# Swapping residues in a minibinder against a Myxococcales response regulator

The starting design was an 88-residue minibinder with two helices, modelled against a DNA-binding response regulator from a Myxococcales bacterium.

Target sequence: MKILLVEDDLRLGEQLKPEIERAGHHVHWARDARTGLSAFLENEPDVVLLDLMLPDGSGYTLLKKIRVNHTTPVIVISARSLGEDKVRALDLGADDYVTKPFWTNELTARIRAVVRRLGGSRDNVKDTAFGNVVVDMVARQVAIDGTTVALTPTEFELLRFFIERPKQALRRERIIDSVFRNPDSATEALQTHISRLRKKLGNDGSRIETVWGIGYRFNTDAET

Starting binder: SEVEKAIKKVKKAYYAVTQFFNGLKDKLEEIELFVMKNFSEEQKIKAYEELERISKKLKRIEKRIKLKLPEIYQILKEKKYKEEKAKQ

In silico complex, binder last:
Amino acid sequence: MKILLVEDDLRLGEQLKPEIERAGHHVHWARDARTGLSAFLENEPDVVLLDLMLPDGSGYTLLKKIRVNHTTPVIVISARSLGEDKVRALDLGADDYVTKPFWTNELTARIRAVVRRLGGSRDNVKDTAFGNVVVDMVARQVAIDGTTVALTPTEFELLRFFIERPKQALRRERIIDSVFRNPDSATEALQTHISRLRKKLGNDGSRIETVWGIGYRFNTDAET
Amino acid sequence: SEVEKAIKKVKKAYYAVTQFFNGLKDKLEEIELFVMKNFSEEQKIKAYEELERISKKLKRIEKRIKLKLPEIYQILKEKKYKEEKAKQ
Repeated sequence: MKILLVEDDLRLGEQLKPEIERAGHHVHWARDARTGLSAFLENEPDVVLLDLMLPDGSGYTLLKKIRVNHTTPVIVISARSLGEDKVRALDLGADDYVTKPFWTNELTARIRAVVRRLGGSRDNVKDTAFGNVVVDMVARQVAIDGTTVALTPTEFELLRFFIERPKQALRRERIIDSVFRNPDSATEALQTHISRLRKKLGNDGSRIETVWGIGYRFNTDAET
Repeated sequence: SEVEKAIKKVKKAYYAVTQFFNGLKDKLEEIELFVMKNFSEEQKIKAYEELERISKKLKRIEKRIKLKLPEIYQILKEKKYKEEKAKQ
């Protein structure tokens, strides 16, 4: 996706641009509202990341100008001020916000969430992400915070089954029939694989929730 | 960096709390498997209700513990951000 970053802080911009590009996006970085608006109109970005604390208070003005004629997703980067600044940004049409200081994975997760809510290029996206986990469905690879985590073929298929069926209470027999080669002996094997998968997913392992007497549910909330 | 070391310690603590409660969840699921294999349908209903009640209590306790860790983590992120900005 094409991303416009409007951020005057040199160090933050130098940190964010390459990190977001590693997530598979093209980033144009503007250091003030004037060049930001010009880049917005010329490049037609898919998402705008806007720091409201630009020099001379111009961040709110830029947001307003974008919203005159455009519905492009805008994620606001905000200071740790009270919720009033966040409410004002949302009232002016921001789609989401990220509070400074933040980790880059928090920002990239919010970018994916905003695009997903607005019905962006869902059919063209091969990667899936939740929390700190990135899944490459084609390469069958999983990374947590940029570090590859080895899954067995069965563990990967189990994770894929959950990812494809978010927020749904999934019966044990349905999971077994889809994921395991020999369903007749798989009830205890499922629990063992769930336990192993939870451990390998680190902090996001708790997203695999138990539905007692039924099976499991995959929690896709942005924060756990 | 002292701040970076402190951030690593908080991340480790958060991970350790997650793993501890996942371990408890694993034990409750072992009990669920035993219930599935050995209890009558009437006994299963009661057992699953108790497992759900216990699991909800554990989730609330985990949430309480984890609320304090994010507060500390946020303070450390602010310190790191200010350190990075001061180097400009």

The binder's first helix ran past the target's Trp103 and Asn203, then along a helix bearing Glu188, Gln191, Ser195 and Arg198. Side chains from both binder helices gathered around the target's Trp212. All structures were computed, and so was every verdict on whether binding rose, fell or held; nothing was measured.

## E29L/E78V/E84W

The binder's Glu29 hydrogen-bonded to the target's Gln191, Thr210 and Tyr216, lay against Trp212 and formed a salt bridge with Arg198. Binder Glu84 paired with target Arg11, while Glu78 had no steady partner.

E29L/E78V/E84W was likely a major setback. Leu29 still touched the target's Gln191 and Trp212, but the hydrogen bonds and both salt bridges were gone. Losing those polar partnerships probably did the damage, though no swap was tested alone.

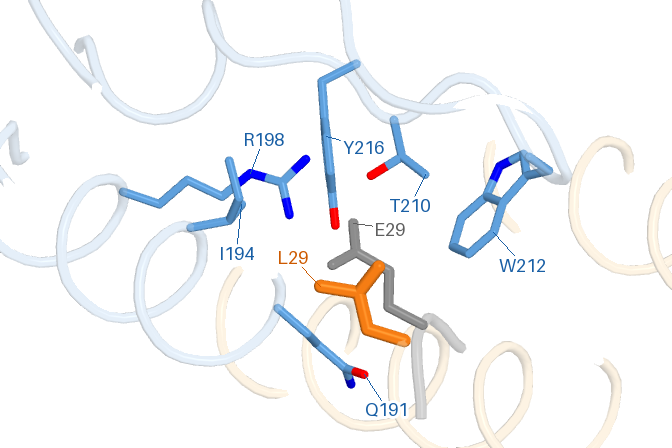
E29L near target Gln191, Arg198, Thr210 and Tyr216, with the old side chain gray, the new one orange and target residues blue. In every panel, a dashed line is a polar contact in that particular model; the text goes by what most predictions agree on, which may be fewer bonds.

## Y14N

Binder Tyr14 rested against the target's Asn203. Compared with the starting design, Y14N produced about equivalent predicted binding. The smaller asparagine only grazed Asn203, suggesting that the ring had contributed little.

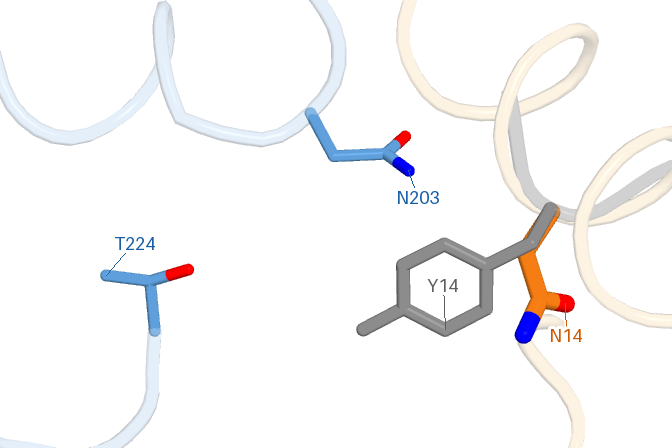
Y14N with target Asn203 and Thr224.

## A86E

Ala86, near the binder's C-terminus, had no lasting contact with the target. The A86E mutant's engagement likely remained steady. The glutamate found no partner either, which probably explains why its charge made little difference.

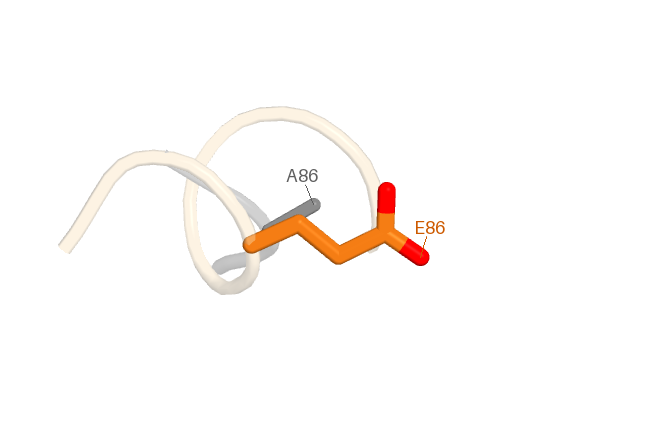
A86E, with the old binder laid onto the new pose and no target residue close enough to draw.

## Q19S

Binder Gln19 brushed the target's Lys199 and Gly202. The thing to know about Q19S is that it left the predicted interaction much as it was. Serine made no steady contact, and binder Tyr15 came off target Gly202, so these contacts appeared dispensable.

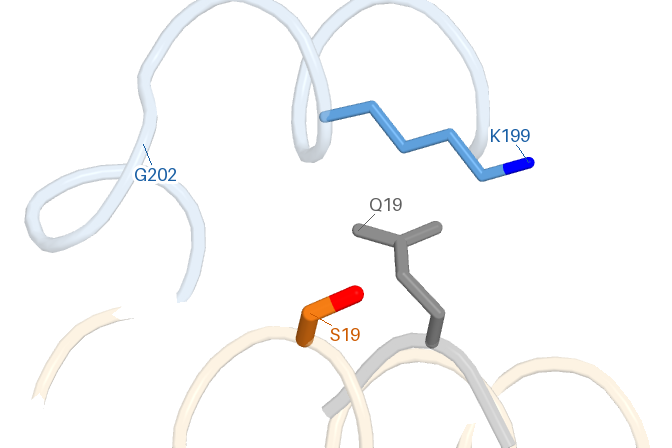
Q19S with target Lys199 and Gly202.

## Y73V/K77Y/Q88V

Binder Tyr73 and Lys77, in the second helix, and the terminal Gln88 all lacked regular partners. By the model's reckoning, this mutant was about as good a binder as the starting design. The replacements likewise stayed clear of the target, leaving their hydrophobic surfaces nothing to settle against.

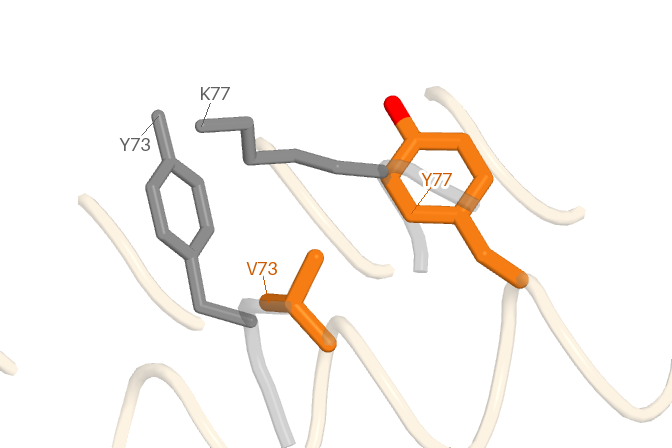
Y73V and K77Y, with the old binder overlaid and no target residue close enough to draw.

## Y81N

Binder Tyr81, late in the second helix, made no consistent contact. Y81N was likely a wash. The pose shifted and the asparagine skimmed the target's Glu14 and Gln15, apparently too lightly to matter.

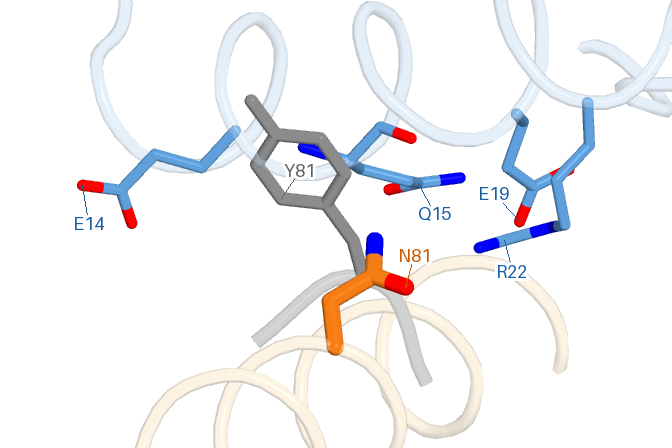
Y81N near target Glu14, Gln15, Glu19 and Arg22, with the old binder overlaid.

## L51V/K77R/E78D

Binder Leu51 leaned on the target's Trp212, whereas Lys77 and Glu78 had no steady partners. Compared with the starting design, L51V/K77R/E78D produced looser predicted binding.

Val51 still reached Trp212 and the other new residues remained unengaged, but binder Met36 lost its hold on target Arg172. The shorter, branched valine may have fitted the ring or the helix less well, although the swaps were not separated.

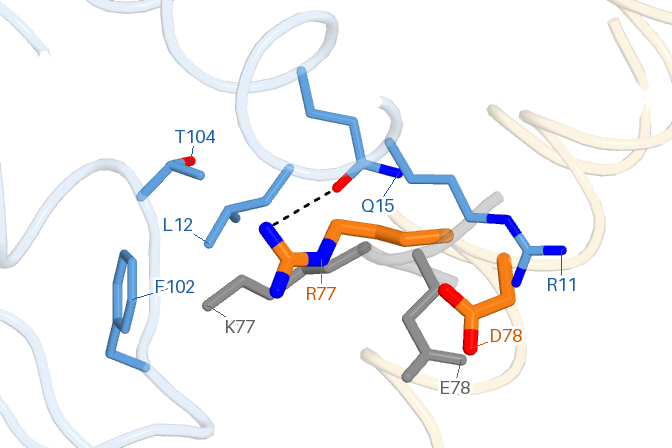
K77R and E78D near target Arg11, Gln15 and Phe102, with the old binder overlaid.

## K25I/E52R/Y81S

Binder Lys25 lay against the target's Arg198, putting like charges close together. Binder Glu52 touched target Trp212, and Tyr81 had no settled contact.

The K25I/E52R/Y81S mutant's engagement with the target likely intensified, and it became the best design so far. Ile25 lightly touched the target's Arg198, Thr210 and Trp212, Arg52 lay on Trp212, and Ser81 stayed unengaged. Relief of the repulsion is a plausible reason, but the gain belonged to the group.

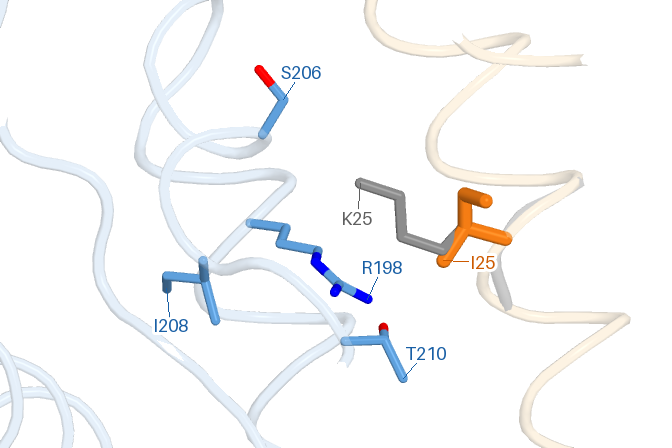
K25I with target Arg198, Ser206, Ile208 and Thr210.

## K85A

In the best design so far, Lys85 had no persistent contact with the target. K85A was predicted to leave the interaction essentially alone. Alanine made no contact either, so the swap seemingly removed nothing the interface was using.

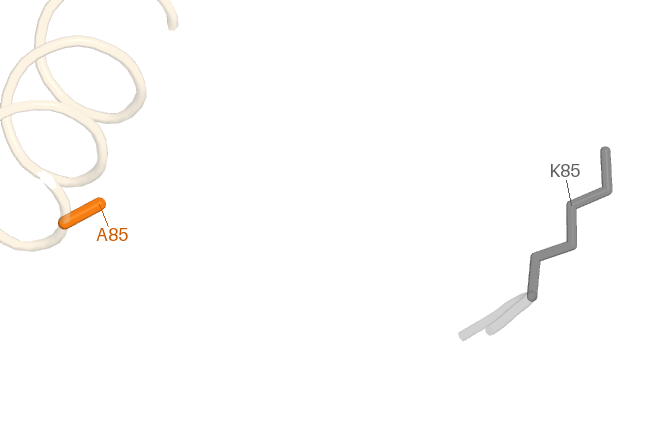
K85A, with the old binder overlaid and no target residue close enough to draw.

## Y14N/S55D/P70L

Binder Tyr14 sat against target Asn203, and binder Ser55 against target Trp212. Pro70, within the binder's second helix, had no steady partner.

By the model's reckoning, this mutant was a stronger binder than the best design so far, and it took over that role. Leu70 settled onto the target's Pro101, Phe102 and Trp103, a hydrophobic patch suited to leucine. Asp55 added a hydrogen bond to Trp212, while Asn14 touched Trp103 and hydrogen-bonded to Asn203. Binder Val10 also reached target Trp103.

Y14N alone had been neutral in the starting design, which hints that the other swaps, or the combination, mattered. Replacing proline may also have steadied the helix.

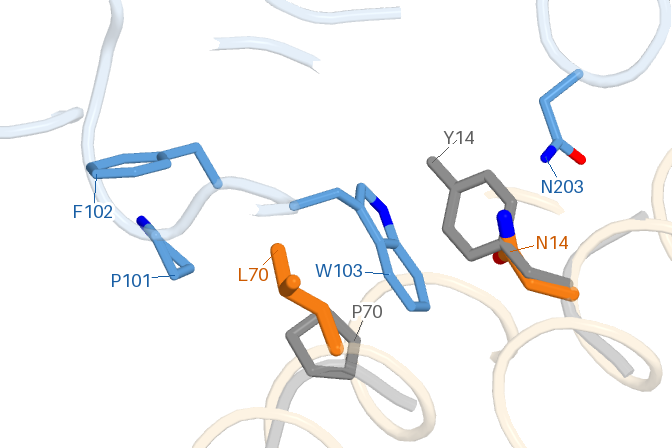
Y14N and P70L with target Pro101, Phe102, Trp103 and Asn203, with the old binder overlaid.

## Q19N/E29R/E78V

Binder Glu29 still held its network with the target's Gln191, Arg198, Thr210 and Tyr216. Binder Gln19 grazed the target around Lys199, and Glu78 grazed target Arg11 and Gln15.

Q19N/E29R/E78V was likely a severe setback. Arg29 kept a hydrogen bond to Tyr216 but lost the salt bridge and brought its positive charge close to target Arg172. Asn19 hardly touched the target, and Val78 met its Arg11. Losing Glu29 was again the leading suspect, though both mutants lacking it also carried E78V.

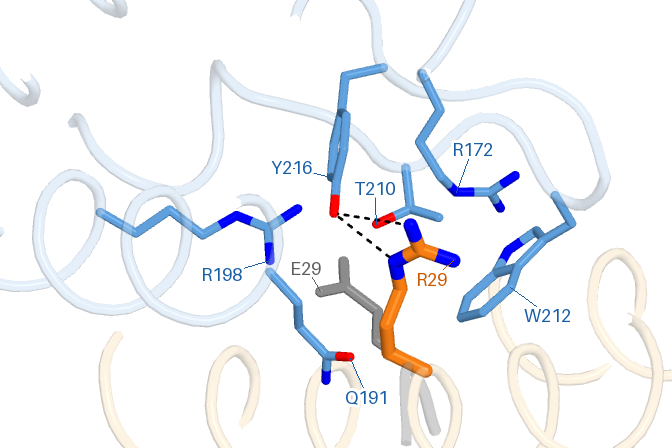
E29R with target Arg172, Gln191, Arg198 and Tyr216.

## I25E

Binder Ile25 now rested on the target's Trp212. Compared with the best design so far, I25E produced looser predicted binding.

The glutamate nevertheless gained a salt bridge with target Arg198 and hydrogen bonds to Thr210. Elsewhere, hydrogen bonds from binder Glu29 to target Gln191 and from binder Gln74 to target Gln15 disappeared. Another acid may have crowded Glu29, or cost more to strip of water than it repaid.

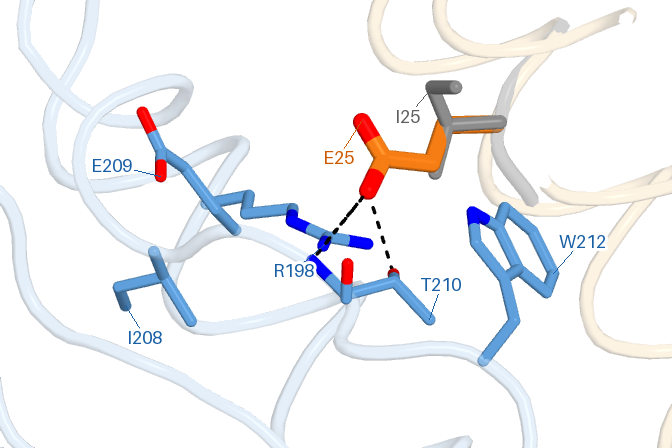
I25E with target Arg198, Thr210 and Trp212.

## E32I/D55V/K80W

Binder Glu32 paired with target Arg172, touched Trp212 and hydrogen-bonded to the backbone of Gly213. Binder Asp55 hydrogen-bonded to Trp212, and Lys80 formed a salt bridge with target Glu19, close to the like-charged Arg22.

This mutant's engagement with the target likely faded sharply. No reliable pose emerged, so its contacts could not be read. The hydrophobic replacements could not have made the old polar bonds, but which loss mattered most was unclear.

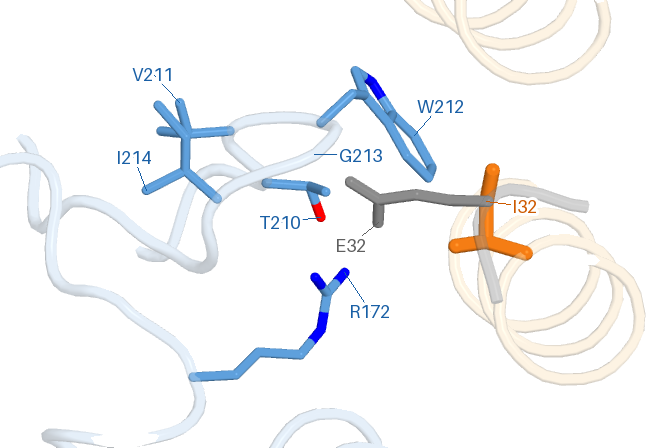
E32I with target Arg172, Trp212 and Gly213.

## L28M

Binder Leu28 was part of the cluster around the target's Trp212. The thing to know about L28M is that it left the modelled interaction about where it stood, and it was not kept. Methionine covered the same ring, and binder Arg52 gained a hydrogen bond to that residue's backbone. Either hydrophobic side chain seemed to serve.

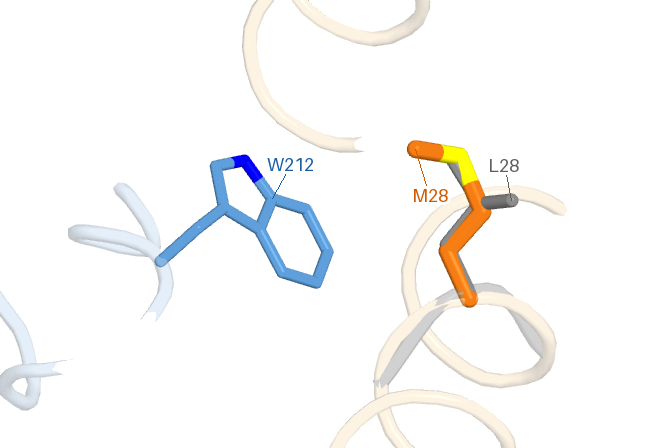
L28M with target Trp212.

## N14R/E29I/Y48Q

Binder Asn14 touched target Trp103 and hydrogen-bonded to Asn203. Binder Glu29 held its polar network, and Tyr48 lay on the target's Trp212 and Gly213.

By the model's reckoning, this mutant was a far weaker binder than the best design so far. Arg14 gained a salt bridge with target Glu106, but Ile29 offered only packing and Gln48 no longer reached Trp212. Every mutant lacking Glu29 had now fared much worse, this one without E78V. That strengthened the case for the glutamate, although losing the Tyr48 ring may also have hurt.

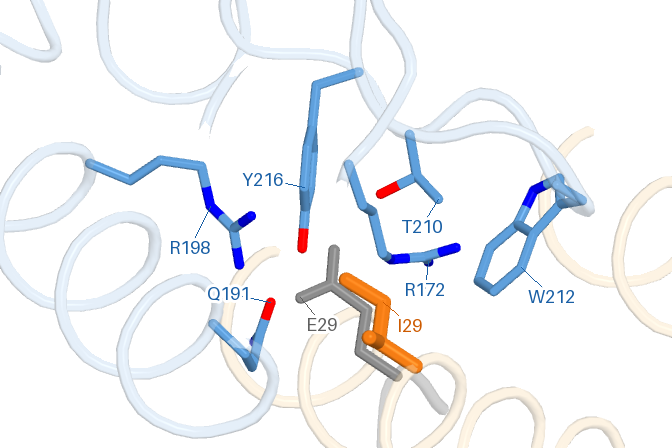
E29I with target Gln191, Arg198, Thr210 and Tyr216.

## N22Y

Asn22, in the binder's first helix, made only glancing contact with the target's Arg198, Gly205 and Ser206. N22Y was likely an improvement, and it became the best design so far.

The tyrosine lay against the target's Arg198, Lys199, Gly205 and Ser206 and hydrogen-bonded to the backbone at Gly202, Asn203, Gly205 and Ser206. Its ring probably filled unused space while placing the hydroxyl among backbone partners. Binder Gln19 and Asp26 gained bonds to target Lys199, and binder Lys66 bonded to target Asn203 as Asn14 and Tyr15 lost their bonds there.

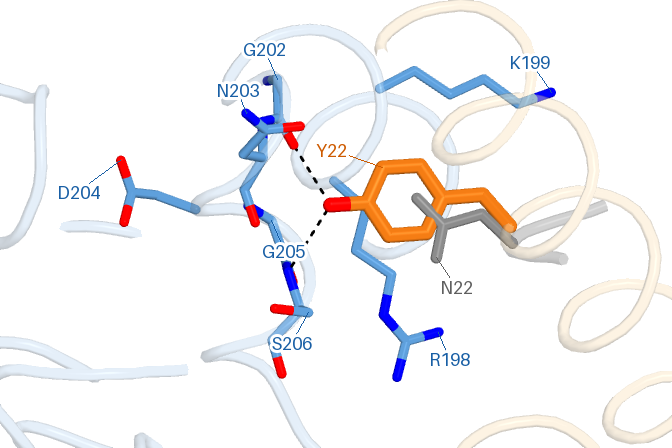
N22Y with target Arg198, Lys199 and the stretch from Gly202 to Ser206.

## Y22R/R52E/Q74R

Binder Tyr22 occupied the site between the target's Arg198 and Ser206. Binder Arg52 lay on target Trp212, and Gln74 hydrogen-bonded to target Gln15.

Compared with the best design so far, Y22R/R52E/Q74R produced much looser predicted binding. Arg22 retained only contact with target Arg198 and a backbone hydrogen bond to Gly202, and binder Gln19 let go of target Lys199. Glu52 still touched Trp212, while Arg74 added a bond to target Thr104. Losing the tyrosine's fit probably contributed, but the other swaps could not be excluded.

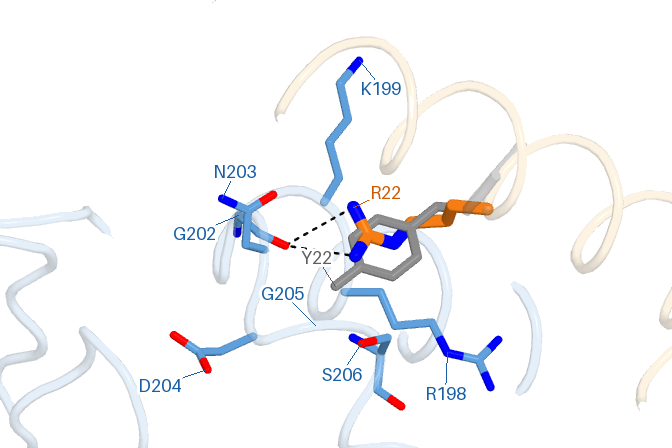
Y22R with target Arg198, Lys199, Gly202 and Ser206.

## The final design

The best design overall carried Y14N/N22Y/K25I/E52R/S55D/P70L/Y81S. It was predicted to bind far better than the starting design, with a confidently modelled interface.

Final binder: SEVEKAIKKVKKANYAVTQFFYGLIDKLEEIELFVMKNFSEEQKIKAYEELRRIDKKLKRIEKRIKLKLLEIYQILKEKKSKEEKAKQ

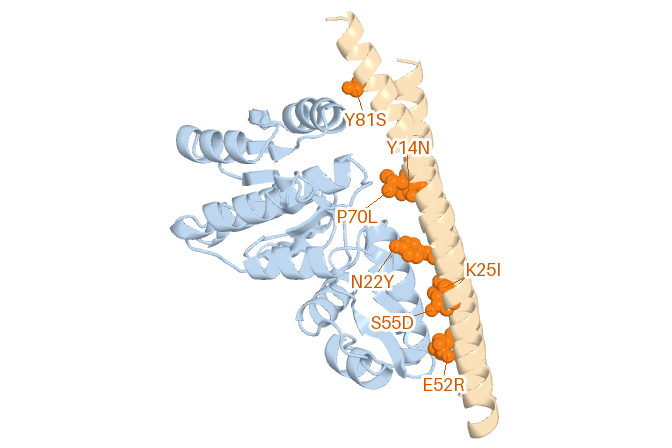
The final complex, with the target pale blue, the binder pale orange and the changed side chains as orange spheres.

## What this target wants from a binder

The predictions favor a glutamate at binder position 29, serving the target's Gln191, Arg198, Thr210 and Tyr216, and a tyrosine at 22, reaching the backbone from target Gly202 to Ser206. The tyrosine's benefit was shown by a single swap, while the glutamate's importance was inferred from combined ones.

Around the target's Trp212, they favor leucine or methionine at binder position 28, along with Tyr48, Leu51, Arg52 and the hydrogen-bonding Asp55, plus Glu32 paired with target Arg172. Binder Leu70 suits the hydrophobic patch at target Pro101 to Trp103. Apart from position 28, these preferences rest on grouped swaps.

The predictions argue against either lysine or glutamate at binder position 25, where isoleucine fared better, and against trading the interface's acids for hydrophobic or positive side chains. Swaps that stayed out of the target's reach generally changed little, and a new salt bridge was no guarantee of tighter predicted binding.